# Shaping an antibody against ketosteroid isomerase

The target is bacterial ketosteroid isomerase: MARTAAELAFERHVAAIHSGNREAFLSNFAEDAIVEDPVGPSPLDPSGQGHHGRTAIAAFWDKVIGPGAVRFEIDRAYACGNEIANVGTIYNELPDTVGEIAAHGVFVYRVNLEGKLVSLKAYWDYETTMSGG

The starting antibody Fv, with heavy (HC) and light (LC) chains each numbered sequentially: VH: DVQLQESGPSLVKPSQTLSLTCSVTGDLDFFNHWSWIRKFPGNRLEYMGYVLYSGRTYYNPSLKSRISITRDTSKNQYYLDLNSVTTEDTATYYCANFFLSYWGQGTLVTVSA VL: DIVLTQSPATLSVTPGNSVSLSCRASQSVGRKLHWYQQKSHESPRLLIKFASKSISGIPSRFSGSGSGTDFTLSINSVETEDFGMYFCQQNEEKPPTFGGGTKLEIK

A model of the two together, with the target as the first chain:
Amino acid sequence: MARTAAELAFERHVAAIHSGNREAFLSNFAEDAIVEDPVGPSPLDPSGQGHHGRTAIAAFWDKVIGPGAVRFEIDRAYACGNEIANVGTIYNELPDTVGEIAAHGVFVYRVNLEGKLVSLKAYWDYETTMSGG
Amino acid sequence: DVQLQESGPSLVKPSQTLSLTCSVTGDLDFFNHWSWIRKFPGNRLEYMGYVLYSGRTYYNPSLKSRISITRDTSKNQYYLDLNSVTTEDTATYYCANFFLSYWGQGTLVTVSA
Amino acid sequence: DIVLTQSPATLSVTPGNSVSLSCRASQSVGRKLHWYQQKSHESPRLLIKFASKSISGIPSRFSGSGSGTDFTLSINSVETEDFGMYFCQQNEEKPPTFGGGTKLEIK
Repeated sequence: MARTAAELAFERHVAAIHSGNREAFLSNFAEDAIVEDPVGPSPLDPSGQGHHGRTAIAAFWDKVIGPGAVRFEIDRAYACGNEIANVGTIYNELPDTVGEIAAHGVFVYRVNLEGKLVSLKAYWDYETTMSGG
Repeated sequence: DVQLQESGPSLVKPSQTLSLTCSVTGDLDFFNHWSWIRKFPGNRLEYMGYVLYSGRTYYNPSLKSRISITRDTSKNQYYLDLNSVTTEDTATYYCANFFLSYWGQGTLVTVSA
Repeated sequence: DIVLTQSPATLSVTPGNSVSLSCRASQSVGRKLHWYQQKSHESPRLLIKFASKSISGIPSRFSGSGSGTDFTLSINSVETEDFGMYFCQQNEEKPPTFGGGTKLEIK
């Protein structure tokens, strides 16, 4: 089966993160893309409005993704139209701490006609994840 | 570069409540979750519990509901209350971040009649 | 609770010699075993995370090994600033627990 544009975008996203390639990570997003990770208000996004545009998405990389060791463990994926919904866990081993974040949830990626990410919505519960559950 | 400092009384009488404050300054951990740990005479360390930014808590079952951890996020202060203390609660009390990589200097609390 | 047993309780060493400190867990903690140093009148300092991973600013003479239930902290060529207490800590299961400590002292 041919892979969809959304599947390809997710694969590029994962590859950029696993290789620590900040510029590849950012280049996968449209200039006006929105990242919500997690969706809704949290210490990572106090307003709950998301990270709008490449500048804000770069700041999120610099604080959360780039310093850590992020690993994807996807149990099931559903590609529909220009979107892909991934069910699984994203692990992030934080630098110079004993902490490892295991965000269990659903991660939905949407692309535009050029195959660039315009929306990333990561559905995971911040409080449950931080309490070790 | 996070700095944590415990404050509170150094002497508490049996049956009273031990109350401590942790003040956090510097470049805060953006997860903003904090723990209390104590070290008994003889070097035994005991994890007491944590409070999350939301106010949600976890308490070590060994403290049997004697413990309360609260916070005031506007002041970046976190509080420990330990009720009904005995001489067995004499220890150095530390606040630390959730992941136990930044610790305060510790404060010795003696429980004595 | 997971019990961590450290041995020896006290280790006397001449500076320049190498030492190994043991930590044994009452059940598997995988790799979620961490090492702390505490010098007199100081707070604990994280030395090694996840059994063997280095921490920024910690001298390379500190290293860790092990998995499951048996763990070792190694200090190659002990320096005078290394004397103090060493604790292992697990966070596989709540509550996090600490070992009873090993005191490293000058011989």

All structures and binding outcomes here are computed predictions, and none has been measured.

## 1. HC 54 and 98

Do HC Ser54→Gln and Phe98→Val make a better or a worse binder? A far worse one, by prediction. HC Ser54 in CDR-H2 hydrogen-bonds to target Glu127, and HC Phe98 in CDR-H3 rests on target Met130. The mutant has no reliable pose, so we cannot blame either substitution alone.

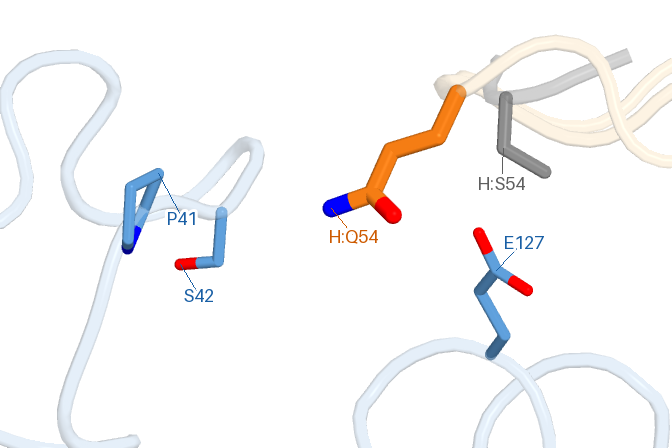
HC Ser54→Gln near target Pro41, Ser42 and Glu127, with the old side chain gray, the new orange and the target blue. Here and below, any dashes link polar atoms that lie close in one sampled model; the text counts only contacts that most of the models share.

## 2. HC 99

Does HC Phe99→Ala cost us anything? Yes, a great deal of predicted binding. This CDR-H3 ring lies against target Leu94, Val98 and Gly99. Alanine probably cannot cover that nonpolar stretch of loop, and no convincing complex emerges.

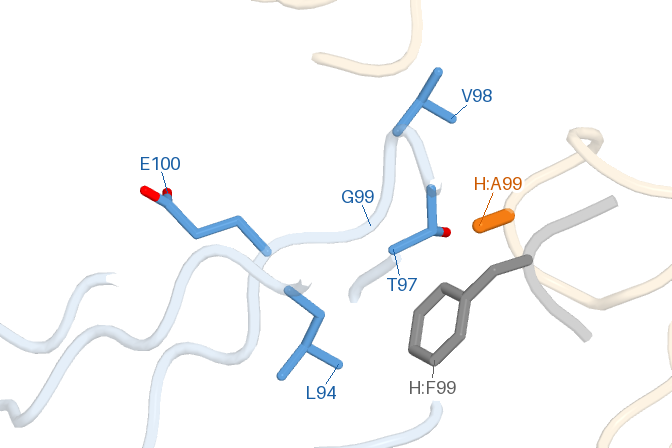
HC Phe99→Ala beside target Leu94, Val98 and Gly99.

## 3. HC 50, LC 53 and 55

With HC Tyr50→Phe, LC Lys53→His and LC Ile55→Phe, is affinity gained or lost? Predicted affinity falls sharply. HC Tyr50 only grazes target Ser131, while in CDR-L2, LC Lys53 forms a salt bridge with target Glu93 and LC Ile55 meets target Asp96. Lost charge or added bulk could matter, but the mutant's placement is too uncertain to tell.

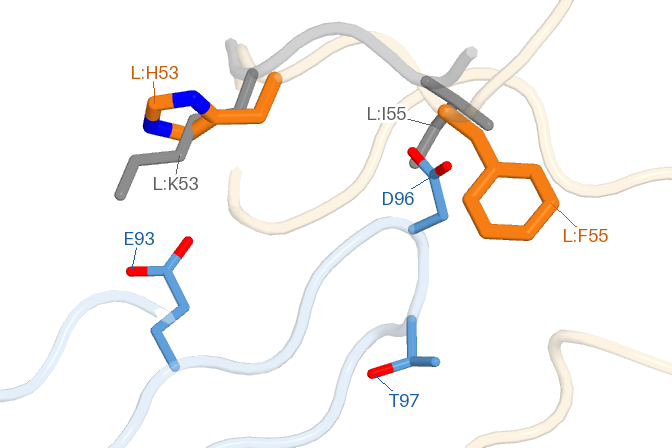
LC Lys53→His and Ile55→Phe, overlaid on the earlier pose near target Glu93 and Asp96.

## 4. HC 33, LC 49 and 91

How do HC His33→Ile, LC Lys49→Asn and LC Asn91→Trp compare with the running best? The modelled mutant badly underperforms and finds no dependable pose. HC His33 had hydrogen-bonded to target Tyr126, and LC Asn91 to the backbone of target Val98. LC Lys49 had paired with target Glu93 and bonded to the Leu94 backbone. Several polar links change together, obscuring the cause.

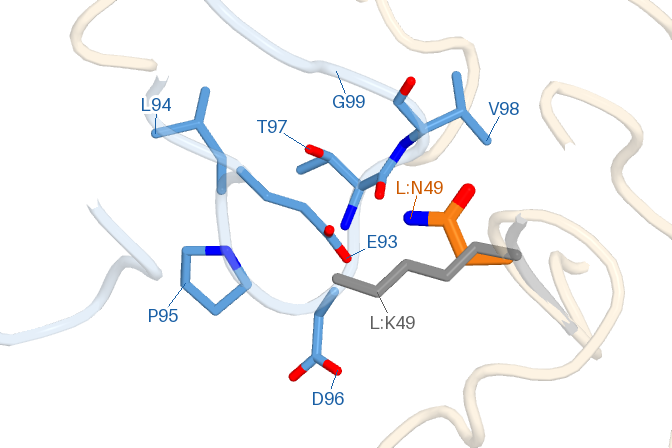
LC Lys49→Asn, overlaid on the earlier pose beside target Glu93 through Gly99.

## 5. HC 101

Is the binder better or worse with HC Ser101→Asn? Better, the prediction says. Asparagine keeps this CDR-H3 position against target Thr97 and adds a hydrogen bond to the backbone of target Asp96. The amide's extra reach plausibly helps, and this mutant becomes the running best.

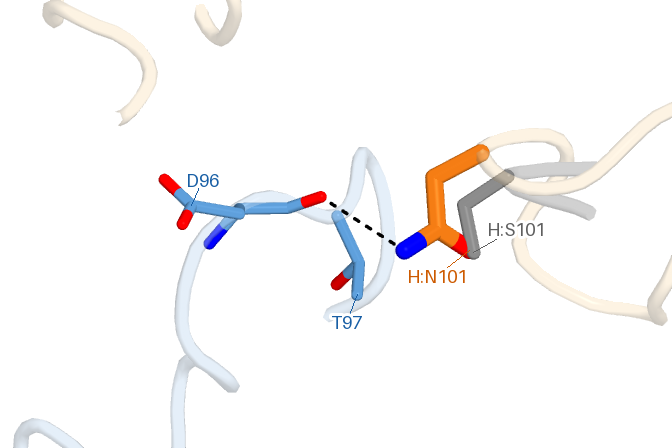
HC Ser101→Asn beside target Asp96 and Thr97.

## 6. HC 31 and LC 49

Do we sacrifice binding with HC Phe31→Leu and LC Lys49→Ile? No, predicted binding improves greatly. In CDR-H1, leucine keeps target Leu94 but gives up the ring's contacts with target Ile101 and Met130. Next door, HC Phe30 gains target Pro43, and its backbone hydrogen-bonds to target Tyr126.

In the LC framework, isoleucine trades lysine's salt bridge and hydrogen bond for packing on target Asp96, Thr97 and Val98. A snug nonpolar fit may be worth more than an exposed charge pair, though this mutant cannot divide the credit. Both substitutions carry forward.

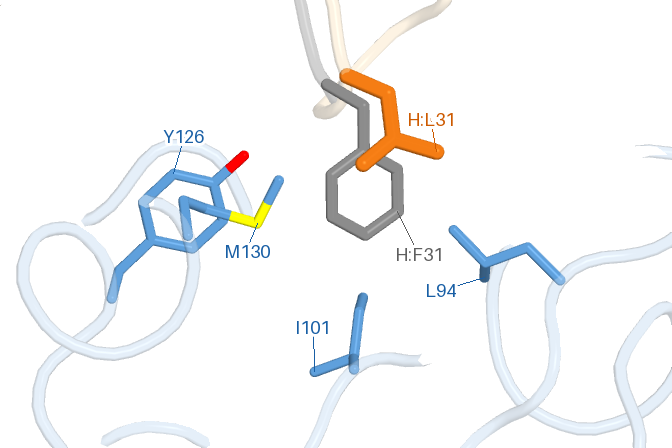
HC Phe31→Leu among target Leu94, Ile101, Tyr126 and Met130.

## 7. HC 30, 56 and 98

Do HC Phe30→Tyr, Arg56→Lys and Phe98→Leu raise or lower affinity? They are predicted to raise it. Tyrosine preserves the ring's contacts with target Pro43, Leu44, Lys63 and Val64, and lysine preserves a hydrogen bond to target Ser131. Leucine only skims target Met130, but HC His33 now packs there, and HC Phe99 gains a backbone-to-backbone hydrogen bond with target Val98. The interface may settle more closely, and all three join the running best.

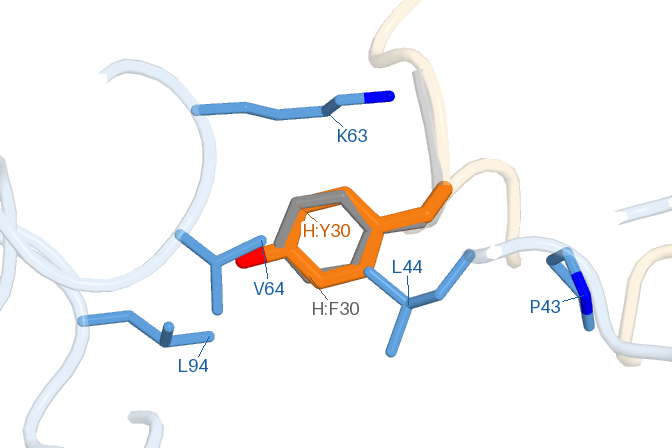
HC Phe30→Tyr beside target Pro43, Leu44, Lys63 and Val64.

## 8. HC 98 and 100, LC 56

How does a mutant with HC Leu98→Met, HC Leu100→Pro and LC Ser56→Ala measure up? It is expected to fall far behind, with no trustworthy pose. HC Leu100 had packed on target Val98, and proline could distort CDR-H3. Alanine also lacks the hydroxyl that LC Ser56 offered target Asp96. Methionine's share is unknown.

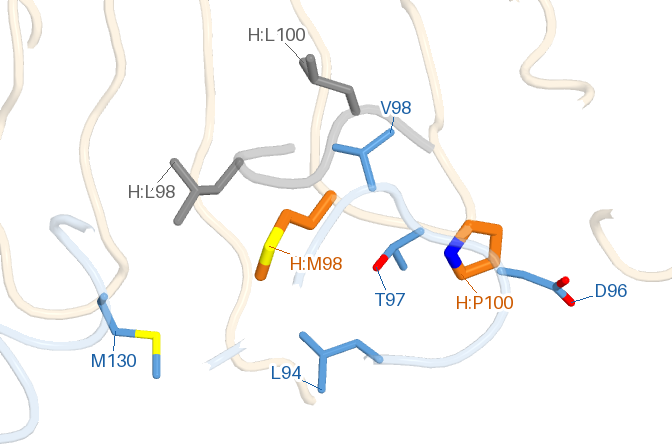
HC Leu98→Met and Leu100→Pro, overlaid on the earlier pose near target Val98 and Met130.

## 9. HC 29 and 50, LC 56

Would HC Asp29→Gly, HC Tyr50→Pro and LC Ser56→Asp improve or weaken the binder? They weaken predicted binding greatly. Glycine loses the salt bridge to target Lys63, and proline loses tyrosine's faint touch on target Met130 and Ser131. LC Asp56 keeps a backbone hydrogen bond to target Asp96 but brings like charges together. Repulsion and the missing bridge may both contribute.

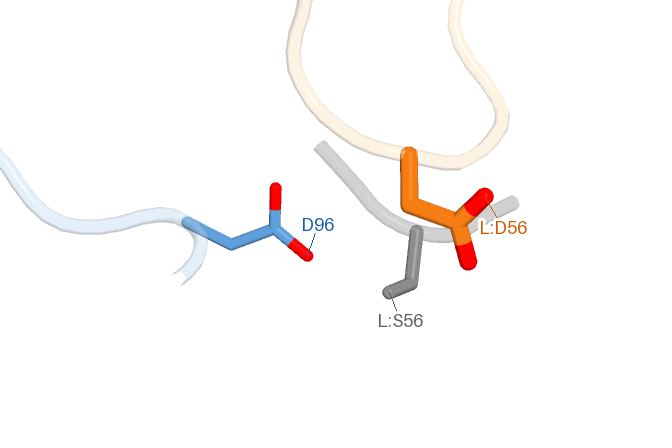
LC Ser56→Asp beside target Asp96.

## 10. HC 98

Is there a price for HC Leu98→Ile? Yes, a steep one in computed binding. Both isomers merely brush target Met130, so direct contact explains little. Elsewhere, HC Leu52 leaves target Met130, and the hydrogen bonds from HC Lys56 and Phe99 disappear. Branching close to the backbone may disturb the surrounding loops.

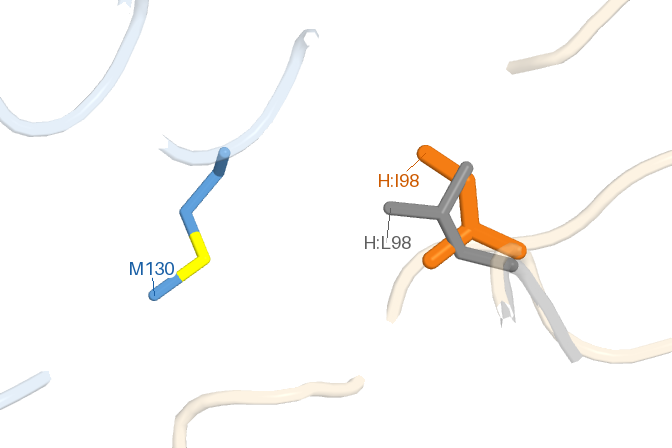
HC Leu98→Ile near target Met130.

## 11. HC 30, 56 and 101

What happens to affinity with HC Tyr30→Gln, Lys56→Glu and Asn101→Gln? The prediction is a large loss, with no credible pose. These substitutions remove the ring against target Pro43, Leu44, Lys63 and Val64, reverse the charge near target Ser131, and lengthen the amide beside target Thr97. Any could be responsible.

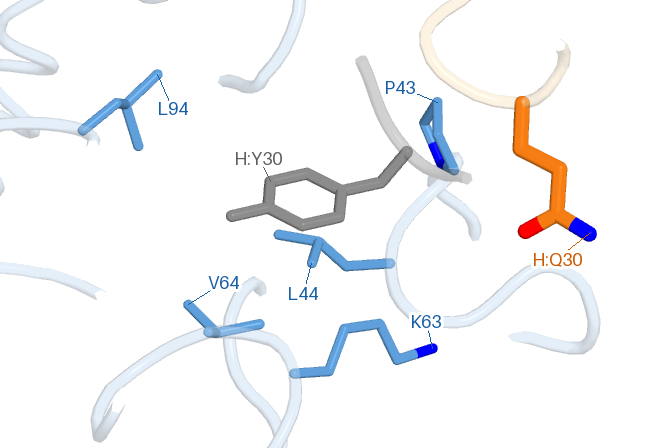
HC Tyr30→Gln, overlaid on the earlier pose near target Pro43, Leu44, Lys63 and Val64.

## 12. HC 52, LC 34 and 55

Where do HC Leu52→Thr, LC His34→Leu and LC Ile55→His leave us? Far below the running best in predicted binding. The original residues pack on target Met130, Val98 and Asp96, respectively. Reshaping them all may spoil the fit, but without a reliable pose the effects cannot be separated.

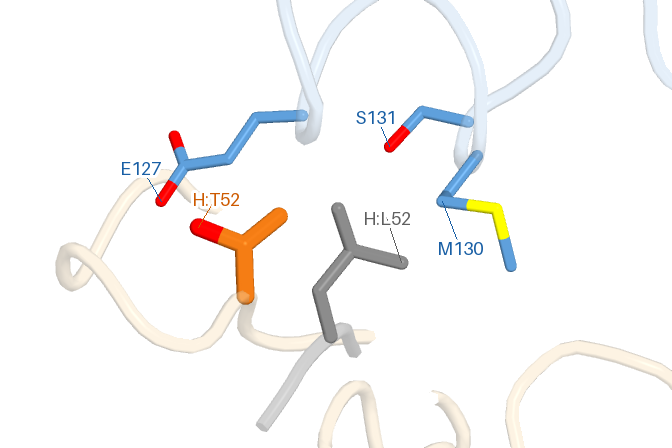
HC Leu52→Thr near target Glu127, Met130 and Ser131.

## 13. LC 50

Does LC Phe50→Leu give a better or a worse binder? Worse, as modelled. The CDR-L2 ring spans target Glu93, Val98 and Glu100, whereas leucine hardly reaches Glu93. LC Ile49 also loses target Asp96. A broad, flat side chain seems to suit this surface.

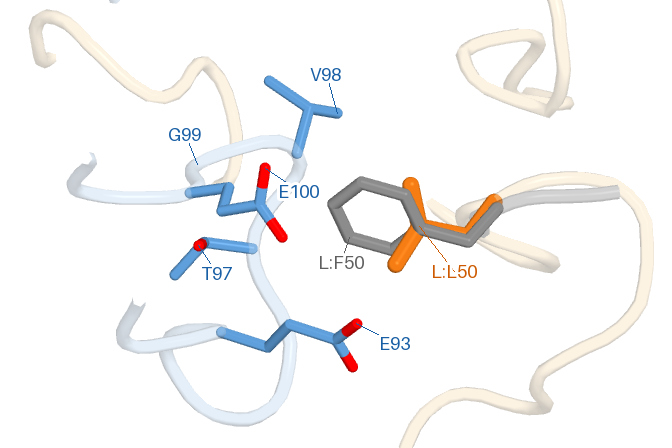
LC Phe50→Leu near target Glu93, Val98 and Glu100.

## 14. HC 52

Does HC Leu52→Tyr cost us binding? Yes, the predicted cost is heavy. Leucine packs on target Met130; tyrosine also reaches target Val98, Gly132 and Gly133, but in a different pose. The larger ring probably does not fit the original arrangement, so touching more need not mean fitting better.

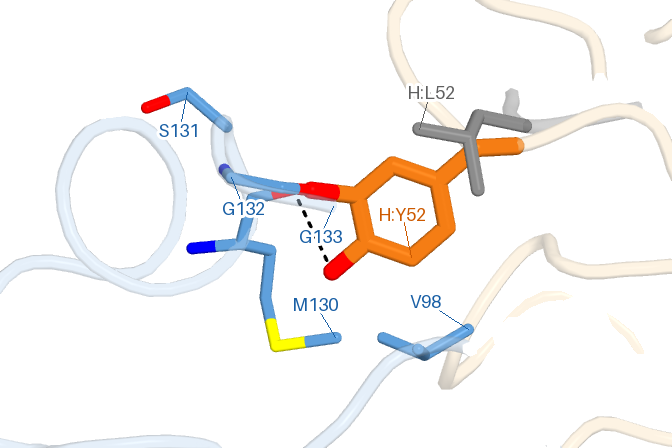
HC Leu52→Tyr near target Val98, Met130, Gly132 and Gly133, with the old binder overlaid on the new pose.

## 15. HC 100

Does HC Leu100→Ile gain or lose affinity? It loses much of its predicted affinity. The contact moves from target Val98 to Thr97. Over in CDR-H1, HC Asp29 stops packing on target Lys63, HC Tyr30 leaves target Pro43, and HC His33 loses its hydrogen bond to target Tyr126. A small change of shape apparently shifts the wider interface.

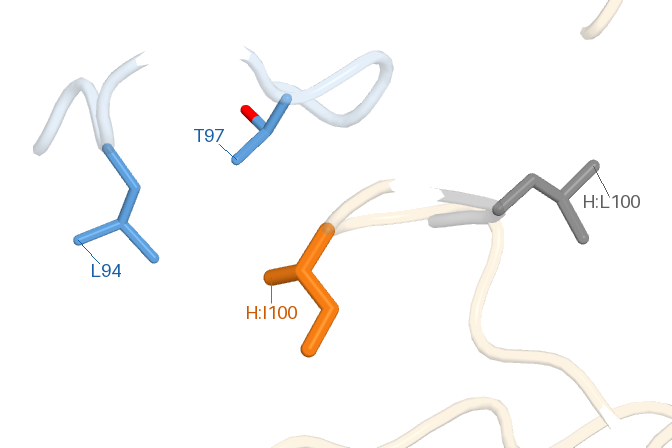
HC Leu100→Ile near target Leu94 and Thr97, with the old binder overlaid on the new pose.

## 16. HC 100 and 101, LC 49

How do HC Leu100→Ile, HC Asn101→Ile and LC Ile49→Asp fare against the running best? Far worse by computation, with no settled pose. All three positions had packed on the target's Asp96–Val98 loop. HC Ile100 was already costly alone; losing the amide and placing an acid near target Asp96 may add to the damage.

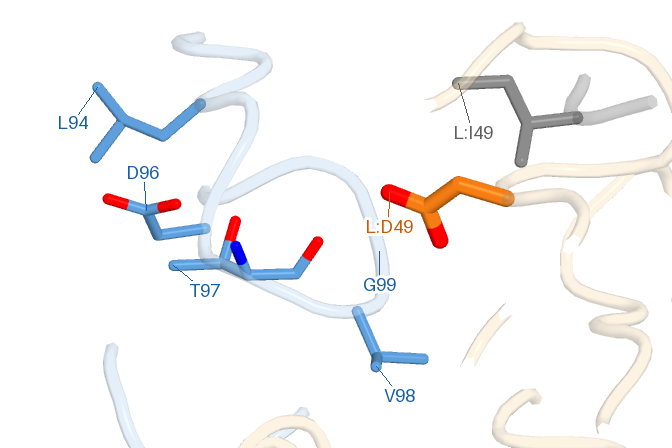
LC Ile49→Asp beside target Asp96, Thr97 and Val98.

## 17. HC 31

Is the binder better or worse with HC Leu31→Phe, the starting residue? Much worse, by prediction. The ring keeps target Leu94 and Met130 and regains Ile101, yet HC Asp29 stops packing on target Lys63. Leucine evidently matters in this design, perhaps because its smaller size lets CDR-H1 settle.

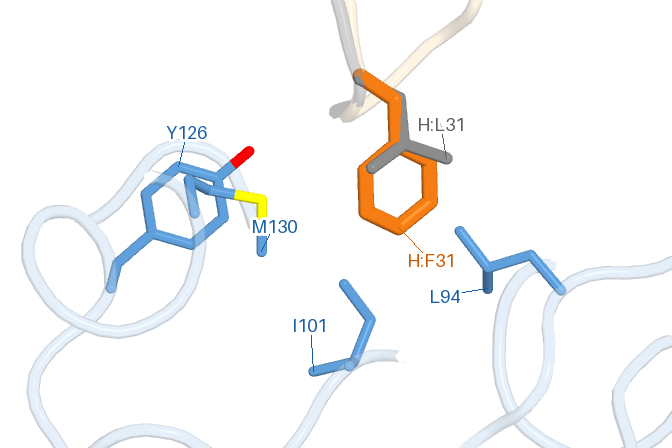
HC Leu31→Phe among target Leu94, Ile101, Tyr126 and Met130.

## What this target wants

The best design is mutant 7, predicted to bind far better than the start. It carries HC Phe30→Tyr, Phe31→Leu, Arg56→Lys, Phe98→Leu and Ser101→Asn, plus LC Lys49→Ile.

Its sequence: VH: DVQLQESGPSLVKPSQTLSLTCSVTGDLDYLNHWSWIRKFPGNRLEYMGYVLYSGKTYYNPSLKSRISITRDTSKNQYYLDLNSVTTEDTATYYCANLFLNYWGQGTLVTVSA VL: DIVLTQSPATLSVTPGNSVSLSCRASQSVGRKLHWYQQKSHESPRLLIIFASKSISGIPSRFSGSGSGTDFTLSINSVETEDFGMYFCQQNEEKPPTFGGGTKLEIK

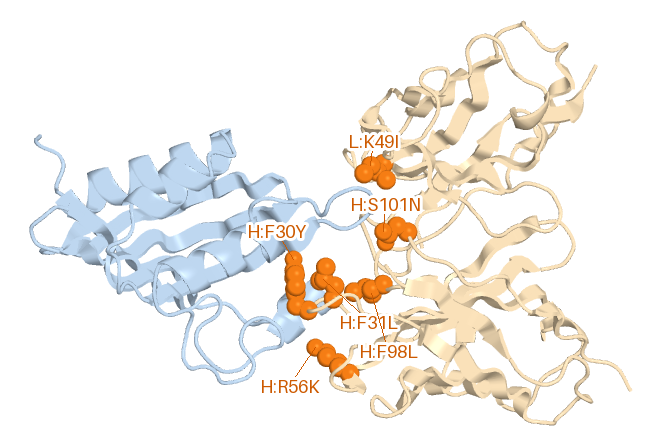
The final complex, target pale blue and binder pale orange, with side chains that differ from the start as orange spheres.

The predictions favor close packing around the target's Glu93–Glu100 stretch, with rings at HC 99 and LC 50 and leucine at HC 100. Asparagine is preferred to serine at HC 101, although its added hydrogen bond does not persist in the final model. Near target Met130, they favor leucine at HC 31, 52 and 98.

Other features have less direct support: LC Ile49 against the target loop, the HC 30 ring by target Leu44 and Val64, and the polar links. These include salt bridges from HC Asp29 to target Lys63 and from LC Arg31 and Lys53 to target Glu93, and hydrogen bonds from HC His33 to target Tyr126 and LC Ser56 to target Asp96.

The predictions argue against shrinking HC 99 or LC 50, Phe at HC 31, Tyr at HC 52, and Ile at HC 98 or 100. More tentatively, they disfavor acidic side chains near target Asp96.